The target, a bacterial stress-response A/B barrel domain-containing protein: MIKHIVMFRFRREVTADQKRALLMEYPDFPDLHPQMKAFDIGRNRSRRDSWFDYAFVIELKSWDDLDRYLEGAEHEDHVVSRFRPLIEDRAIVSFEYTPGTHDFLGDPLG

The starting binder, a nanobody: QVQLVESGGGLVQSGDSLRLSCTASGRGFRFSAMGWYRQAPGKRRELVADIVLVDFPDYADSVKGRFTISRDNTKDTVYLQMNSLKPEDTAVYYCNAFKVLLGVNYWGKGTQVTVSS

Modelled complex:
Amino acid sequence: MIKHIVMFRFRREVTADQKRALLMEYPDFPDLHPQMKAFDIGRNRSRRDSWFDYAFVIELKSWDDLDRYLEGAEHEDHVVSRFRPLIEDRAIVSFEYTPGTHDFLGDPLG
Amino acid sequence: QVQLVESGGGLVQSGDSLRLSCTASGRGFRFSAMGWYRQAPGKRRELVADIVLVDFPDYADSVKGRFTISRDNTKDTVYLQMNSLKPEDTAVYYCNAFKVLLGVNYWGKGTQVTVSS
């Protein structure tokens, strides 16, 4: 299983209406991208770090599925046309995992 | 088939409170927005409030400060807390859900709210 995590923050000048318009697209992502096994989005409520406003998490079966999602026309249209113009900063992490395991120290050197 | 089921309407006096609820059932659709419209006799159906995710409510000017919309993501349920009700709030209140991908609005059958002076 793959988790693909995106954290983002809106540009200062982005209005509430513009934020609503972008965020209204995300409930449709599981229907647009059948390779997604799960999709979750939430507002950052961390008391430790408030830099990013939102994060979403995508779960997929394989790295090939992630590549198909990232290279897909629907993804590219969303990112280029609607996401990037509103976003000041983002961070992306993708990793492989086995559901129900806690291998915090299992990353082998080398 | 998507079905929206409203509850919580009734007859109340001016100044009272009511809480409406609406649950979406049928398909496991994730809606872009859920909300409430109302229609008084002889008038057009008008937006009262809607909400995107749980973070982005919007309100008609006539209800700002008196009504609060909230959404339970785990049950596809939307609530409307109506405080300081006035006779002009008397209407049939309709639950609405919108799915951007399909360009489709789903409507409940409505629940009557009557506010007497």

The site lay mostly on a helical stretch of the target, where nonpolar Leu23, Met24, Pro27 and Leu32 sat among charged Arg20, Glu25, Asp28 and Asp31. Strands and a loop added Arg43, Tyr54 and Arg45. Residues are numbered sequentially along each chain, without an antibody scheme. All structures and outcomes here are computed predictions, untested by experiment.

The first round put tyrosine in place of the binder's Phe31, phenylalanine in place of Ser32, glutamate in place of Asp55 and valine in place of Lys99. On the target, Phe31 had grazed Pro27, Ser32 had hydrogen-bonded to the Met24 backbone, Asp55 had paired with Arg43 and Arg45, and Lys99 with Asp28 and Asp31. With these mutations, predicted binding went down sharply. No reliable pose emerged. Crowding at position 32 or lost salt bridges at 99 may have contributed, but neither was isolated.

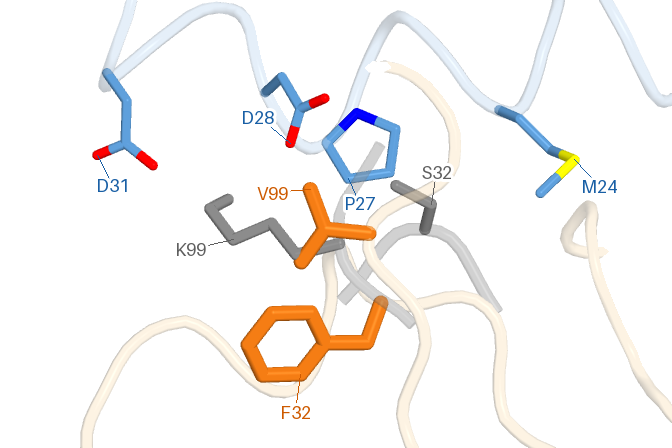
Valine for Lys99 and phenylalanine for Ser32, overlaid on the earlier pose near target Met24, Pro27, Asp28 and Asp31, with old side chains gray, new ones orange and target residues blue. Each close-up shows one of several predicted models, with close polar atoms joined by dashes; some don't hold up in repeat predictions, and the text doesn't count them.

The starting sequence, still the working design, next received glutamine in place of Phe56, whose ring in CDR2 lay against target Lys19, Arg20, Leu23 and Tyr54. This variant was predicted to bind worse. It could not be placed with confidence, but a polar amide probably suited that largely hydrocarbon surface poorly.

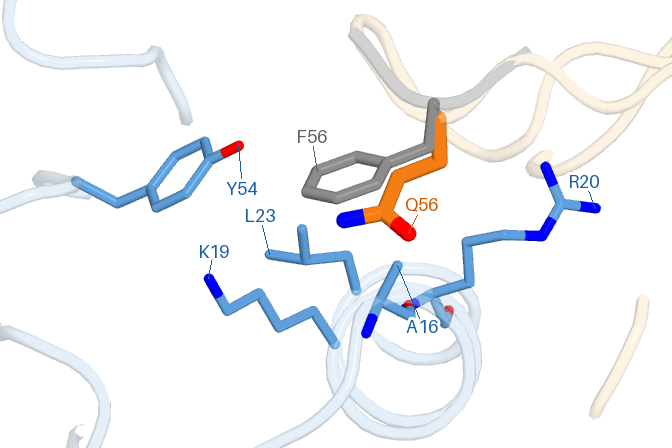
Glutamine for Phe56, overlaid on the earlier pose beside target Lys19, Arg20, Leu23 and Tyr54.

Round three tried serine in place of Arg30, a CDR1 residue that touched target Pro27 and hydrogen-bonded to the Phe39 backbone. Modelled binding held about steady, and arginine stayed. Serine only brushed Pro27, suggesting that the arginine's contacts were worth little.

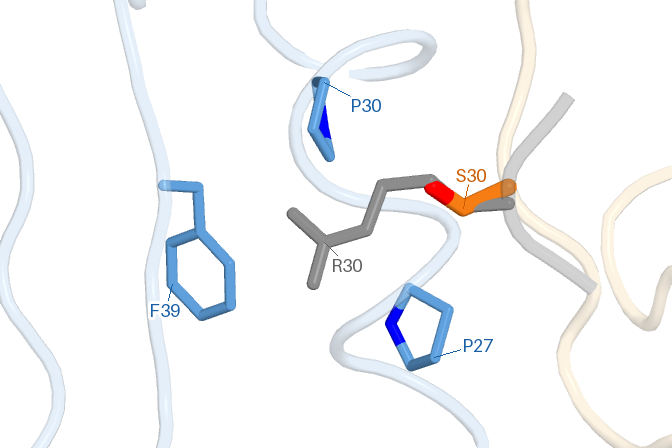
Serine for Arg30 near target Pro27, Pro30 and Phe39.

Round four set tyrosine in place of Phe98, which rested on target Met24 from CDR3. Against the working design, the predicted advantage went to the variant, which replaced it. Tyrosine kept the Met24 contact while others shifted: binder Leu53 traded target Ile41 for Tyr54, Phe56 reached target Ala16, and Asp55 lost target Arg45. The hydroxyl had no evident partner, so the gain may have reflected a resettling of the interface.

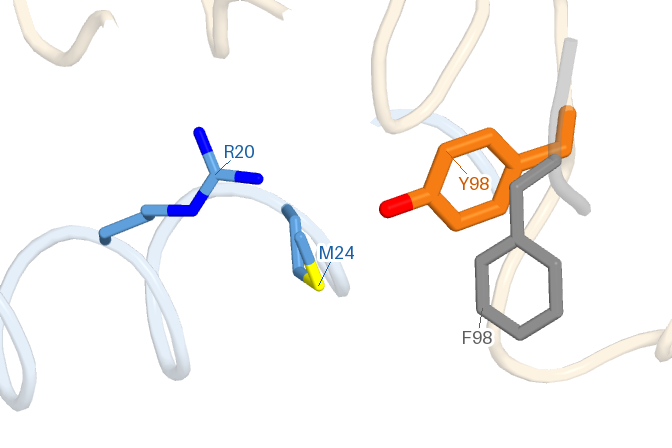
Tyrosine for Phe98 beside target Arg20 and Met24.

Round five combined serine in place of Arg30, threonine in place of Val54, glutamate in place of Asp55 and lysine in place of Gly103. Arg30 and Val54 had only skimmed the target, Gly103 had no stable contact, and Asp55 had engaged target Arg43 and Tyr54. According to the model, binding increased, and all four were carried forward. Ser30 hydrogen-bonded to the target's Pro27 backbone, Glu55 kept the aspartate's partners, and Thr54 and Lys103 made no lasting contact. No single mutation could be credited, and serine alone had earlier been neutral.

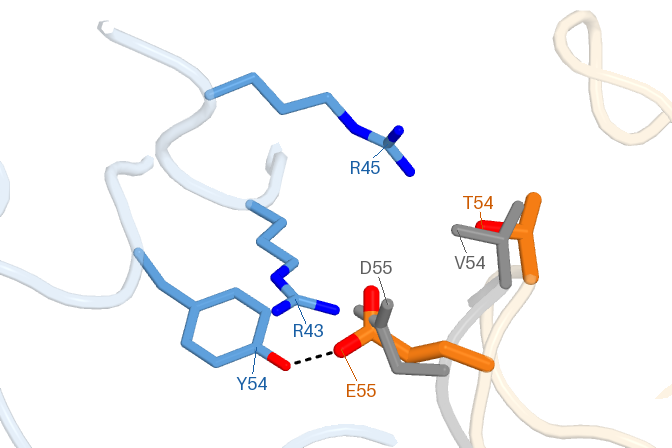
Glutamate for Asp55 and threonine for Val54 near target Arg43, Arg45 and Tyr54.

Next came lysine in place of Phe31, which lightly touched target Pro27. Following this mutation, the binder was expected to hold less tightly. Lysine gained a salt bridge to target Asp40, but binder Ser32 lost its hydrogen bonds to target Met24 and Asp28. The new charge pair apparently did not repay that loss.

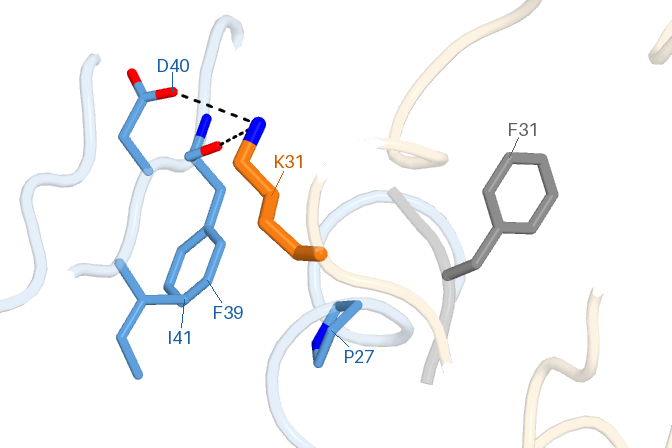
Lysine for Phe31, with the old binder overlaid on the new pose, near target Pro27 and Asp40.

Round seven put threonine in place of both Glu55 and Phe56, asparagine in place of Asp58 and tyrosine in place of Val100. Glu55 had paired with target Arg43, Phe56 had covered the patch around target Leu23, Asp58 had grazed target Arg20, and Val100 had lain against target Met24 and Glu25. Predicted binding fell steeply. There was no dependable pose, though removing a salt bridge and a nonpolar anchor together was a plausible cause.

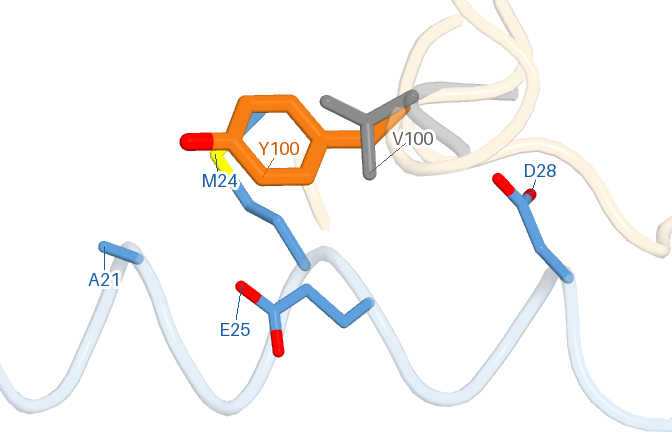
Tyrosine for Val100 near target Met24, Glu25 and Asp28.

Round eight introduced tyrosine in place of Ala33, a CDR1 residue that scarcely reached target Met24. The modelled interface bound far worse. The ring did pack against Met24, but binder Ser32 lost its hydrogen bond to target Asp28. The extra bulk may have disturbed the loop's fit.

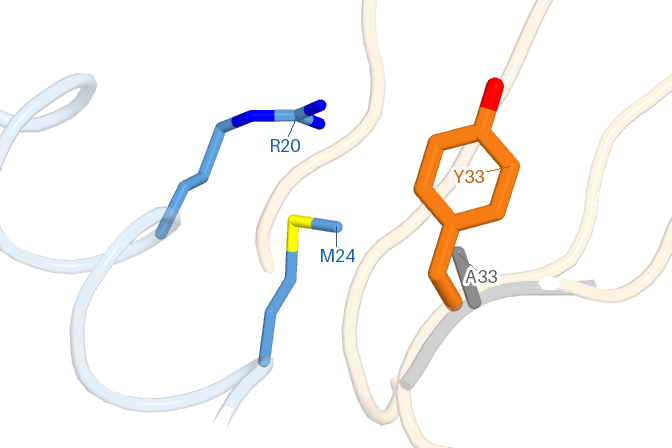
Tyrosine for Ala33 beside target Arg20 and Met24.

Round nine tried serine in place of Phe56, still seated against target Lys19, Arg20, Leu23 and Tyr54. Computed binding deteriorated greatly. Serine hardly reached Arg20, and binder Val52 also came away from Arg20 and Leu23. A small polar group seemed unable to hold this part of CDR2 on the helix.

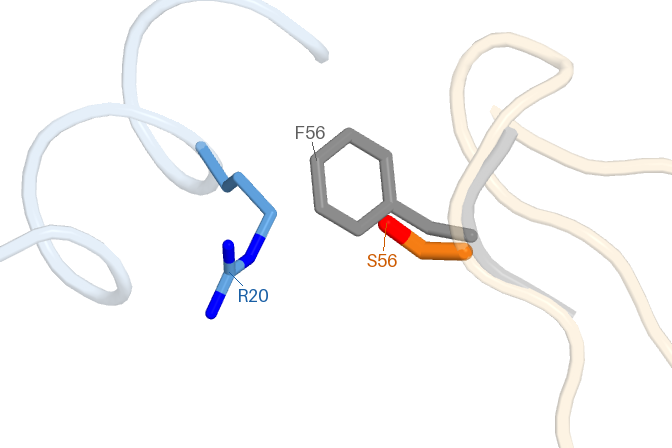
Serine for Phe56 near target Arg20, with the old binder overlaid on the new pose.

Round ten put tyrosine in place of Leu101, which nestled against target Glu25, Asp28 and Leu32 from CDR3. The predicted advantage lay with the working design, by a wide margin. Tyrosine added a hydrogen bond to Glu25 and reached target Phe29, yet binder Leu102 lost its contact with Leu32. The ring probably made room for itself at its neighbour's expense.

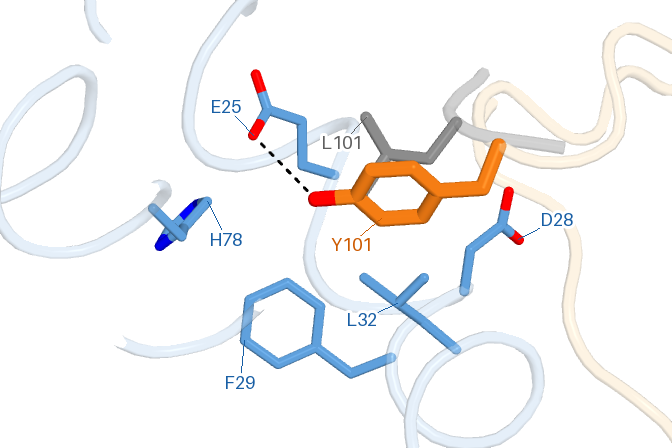
Tyrosine for Leu101 among target Glu25, Asp28, Phe29 and Leu32.

Phenylalanine in place of Leu101 followed, at the same target patch. According to the model, it decreased binding. This ring also reached target Phe29 and cost binder Leu102 its Leu32 contact, and the backbone hydrogen bond from position 101 to target Asp28 disappeared. Together, the two rounds suggested that aromatic bulk fitted poorly, with or without a hydroxyl.

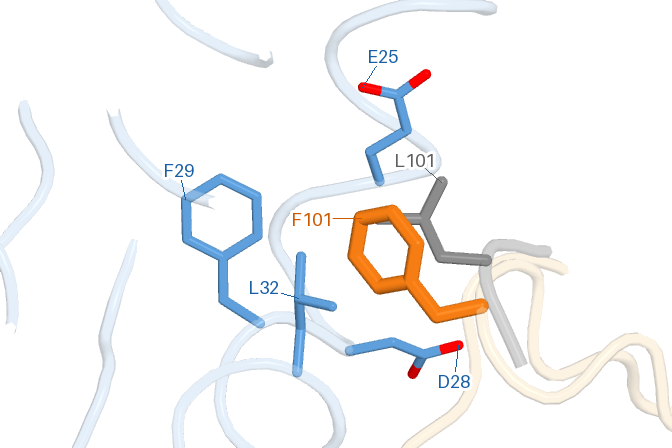
Phenylalanine for Leu101 among target Glu25, Asp28, Phe29 and Leu32.

Round twelve set leucine in place of the binder's own Phe29, a CDR1 residue with no persistent target contact. The binder was then predicted to bind more tightly, and became the working design. Leucine made no stable contact either, and binder Lys99 lost its packing against target Asp28, so the contacts did not explain the gain.

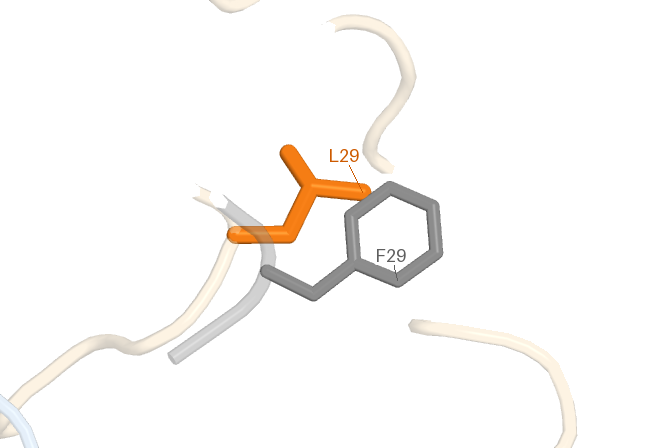
Leucine for binder Phe29, with no target residue close enough to draw.

Round thirteen put asparagine in place of Ile51, which only grazed target Arg20 from CDR2. Predicted binding dropped sharply. Asparagine had no lasting target contact, but so small a loss hardly explained the result. Isoleucine may have supported the loop from within the nanobody's core.

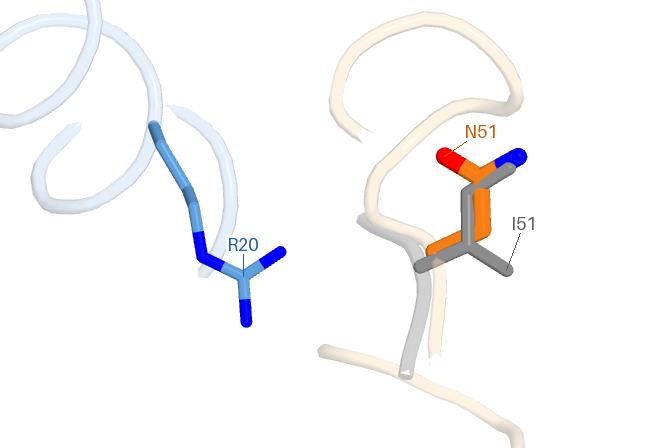
Asparagine for Ile51 near target Arg20.

Round fourteen tried isoleucine in place of Phe56, the ring against target Lys19, Arg20, Leu23 and Tyr54. The variant was predicted to bind about the same, and phenylalanine stayed. Isoleucine touched only Arg20 and Leu23 but kept the backbone hydrogen bond to Arg20. Set beside glutamine and serine, it implied that nonpolar bulk mattered here more than aromaticity.

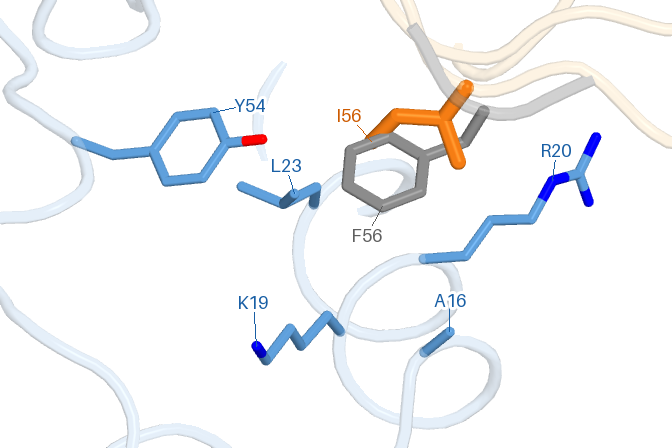
Isoleucine for Phe56 beside target Lys19, Arg20, Leu23 and Tyr54.

Round fifteen combined glycine in place of Ser32, glutamate in place of Asp50, leucine in place of Glu55 and aspartate in place of Leu102. On the target, Ser32 had bonded to Met24 and Asp28, Asp50 had paired with Arg20, Glu55 with Arg43 and Arg45, and Leu102 had leaned on Asp31 and Leu32. Modelled binding deteriorated severely, leaving no trustworthy pose. Lost polar bonds and a new acid near target aspartates were plausible but inseparable causes.

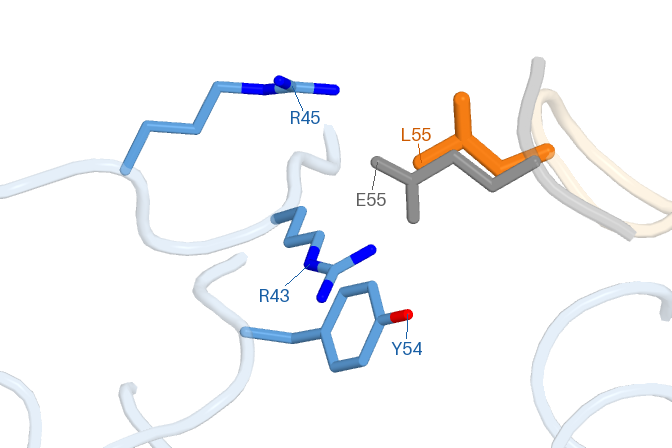
Leucine for Glu55, overlaid on the earlier pose near target Arg43, Arg45 and Tyr54.

Round sixteen put tyrosine in place of Ser32, the hydrogen-bond partner of target Met24 and Asp28. The prediction strongly favored the working design. Tyrosine made neither bond and merely brushed target Pro27, while binder Ser30 lost its bond to that proline's backbone. The space apparently suited a small hydroxyl group much better than a ring.

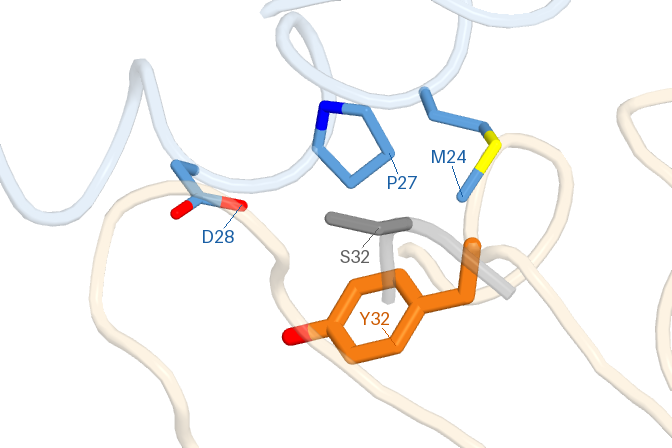
Tyrosine for Ser32 near target Met24, Pro27 and Asp28.

The best design overall was the one from round twelve: QVQLVESGGGLVQSGDSLRLSCTASGRGLSFSAMGWYRQAPGKRRELVADIVLTEFPDYADSVKGRFTISRDNTKDTVYLQMNSLKPEDTAVYYCNAYKVLLKVNYWGKGTQVTVSS

It carried Leu29, Ser30, Thr54, Glu55, Tyr98 and Lys103 as its mutations and was predicted to bind far better than the start, with moderate confidence in the modelled interface.

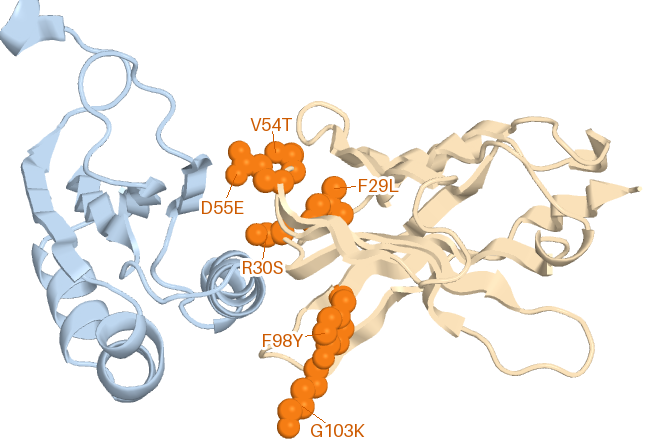
The final complex, with the target pale blue, the binder pale orange and the mutated side chains as orange spheres.

For this target, the predictions favor nonpolar packing along the helical stretch, flanked by matched charges. In CDR2, that means Val52, Leu53 and a sizeable hydrophobic residue at 56 over target Leu23 and its neighbours, with acids at 50 and 55 facing target Arg20, Arg43 and Arg45. In CDR1, it means a small hydrogen-bonding residue at 32 for target Met24 and Asp28. In CDR3, it means aliphatic residues at 100 to 102, their backbone bonding to target Asp28, and lysine at 99 opposite target Asp31. Binder Tyr98 and Leu29 are also favored, for less evident reasons. The predictions argue against aromatic rings at binder positions 32, 33 and 101, polar residues at 51 and 56, and lysine at 31. More broadly, they disfavor gaining a contact by dislodging a well-placed neighbour.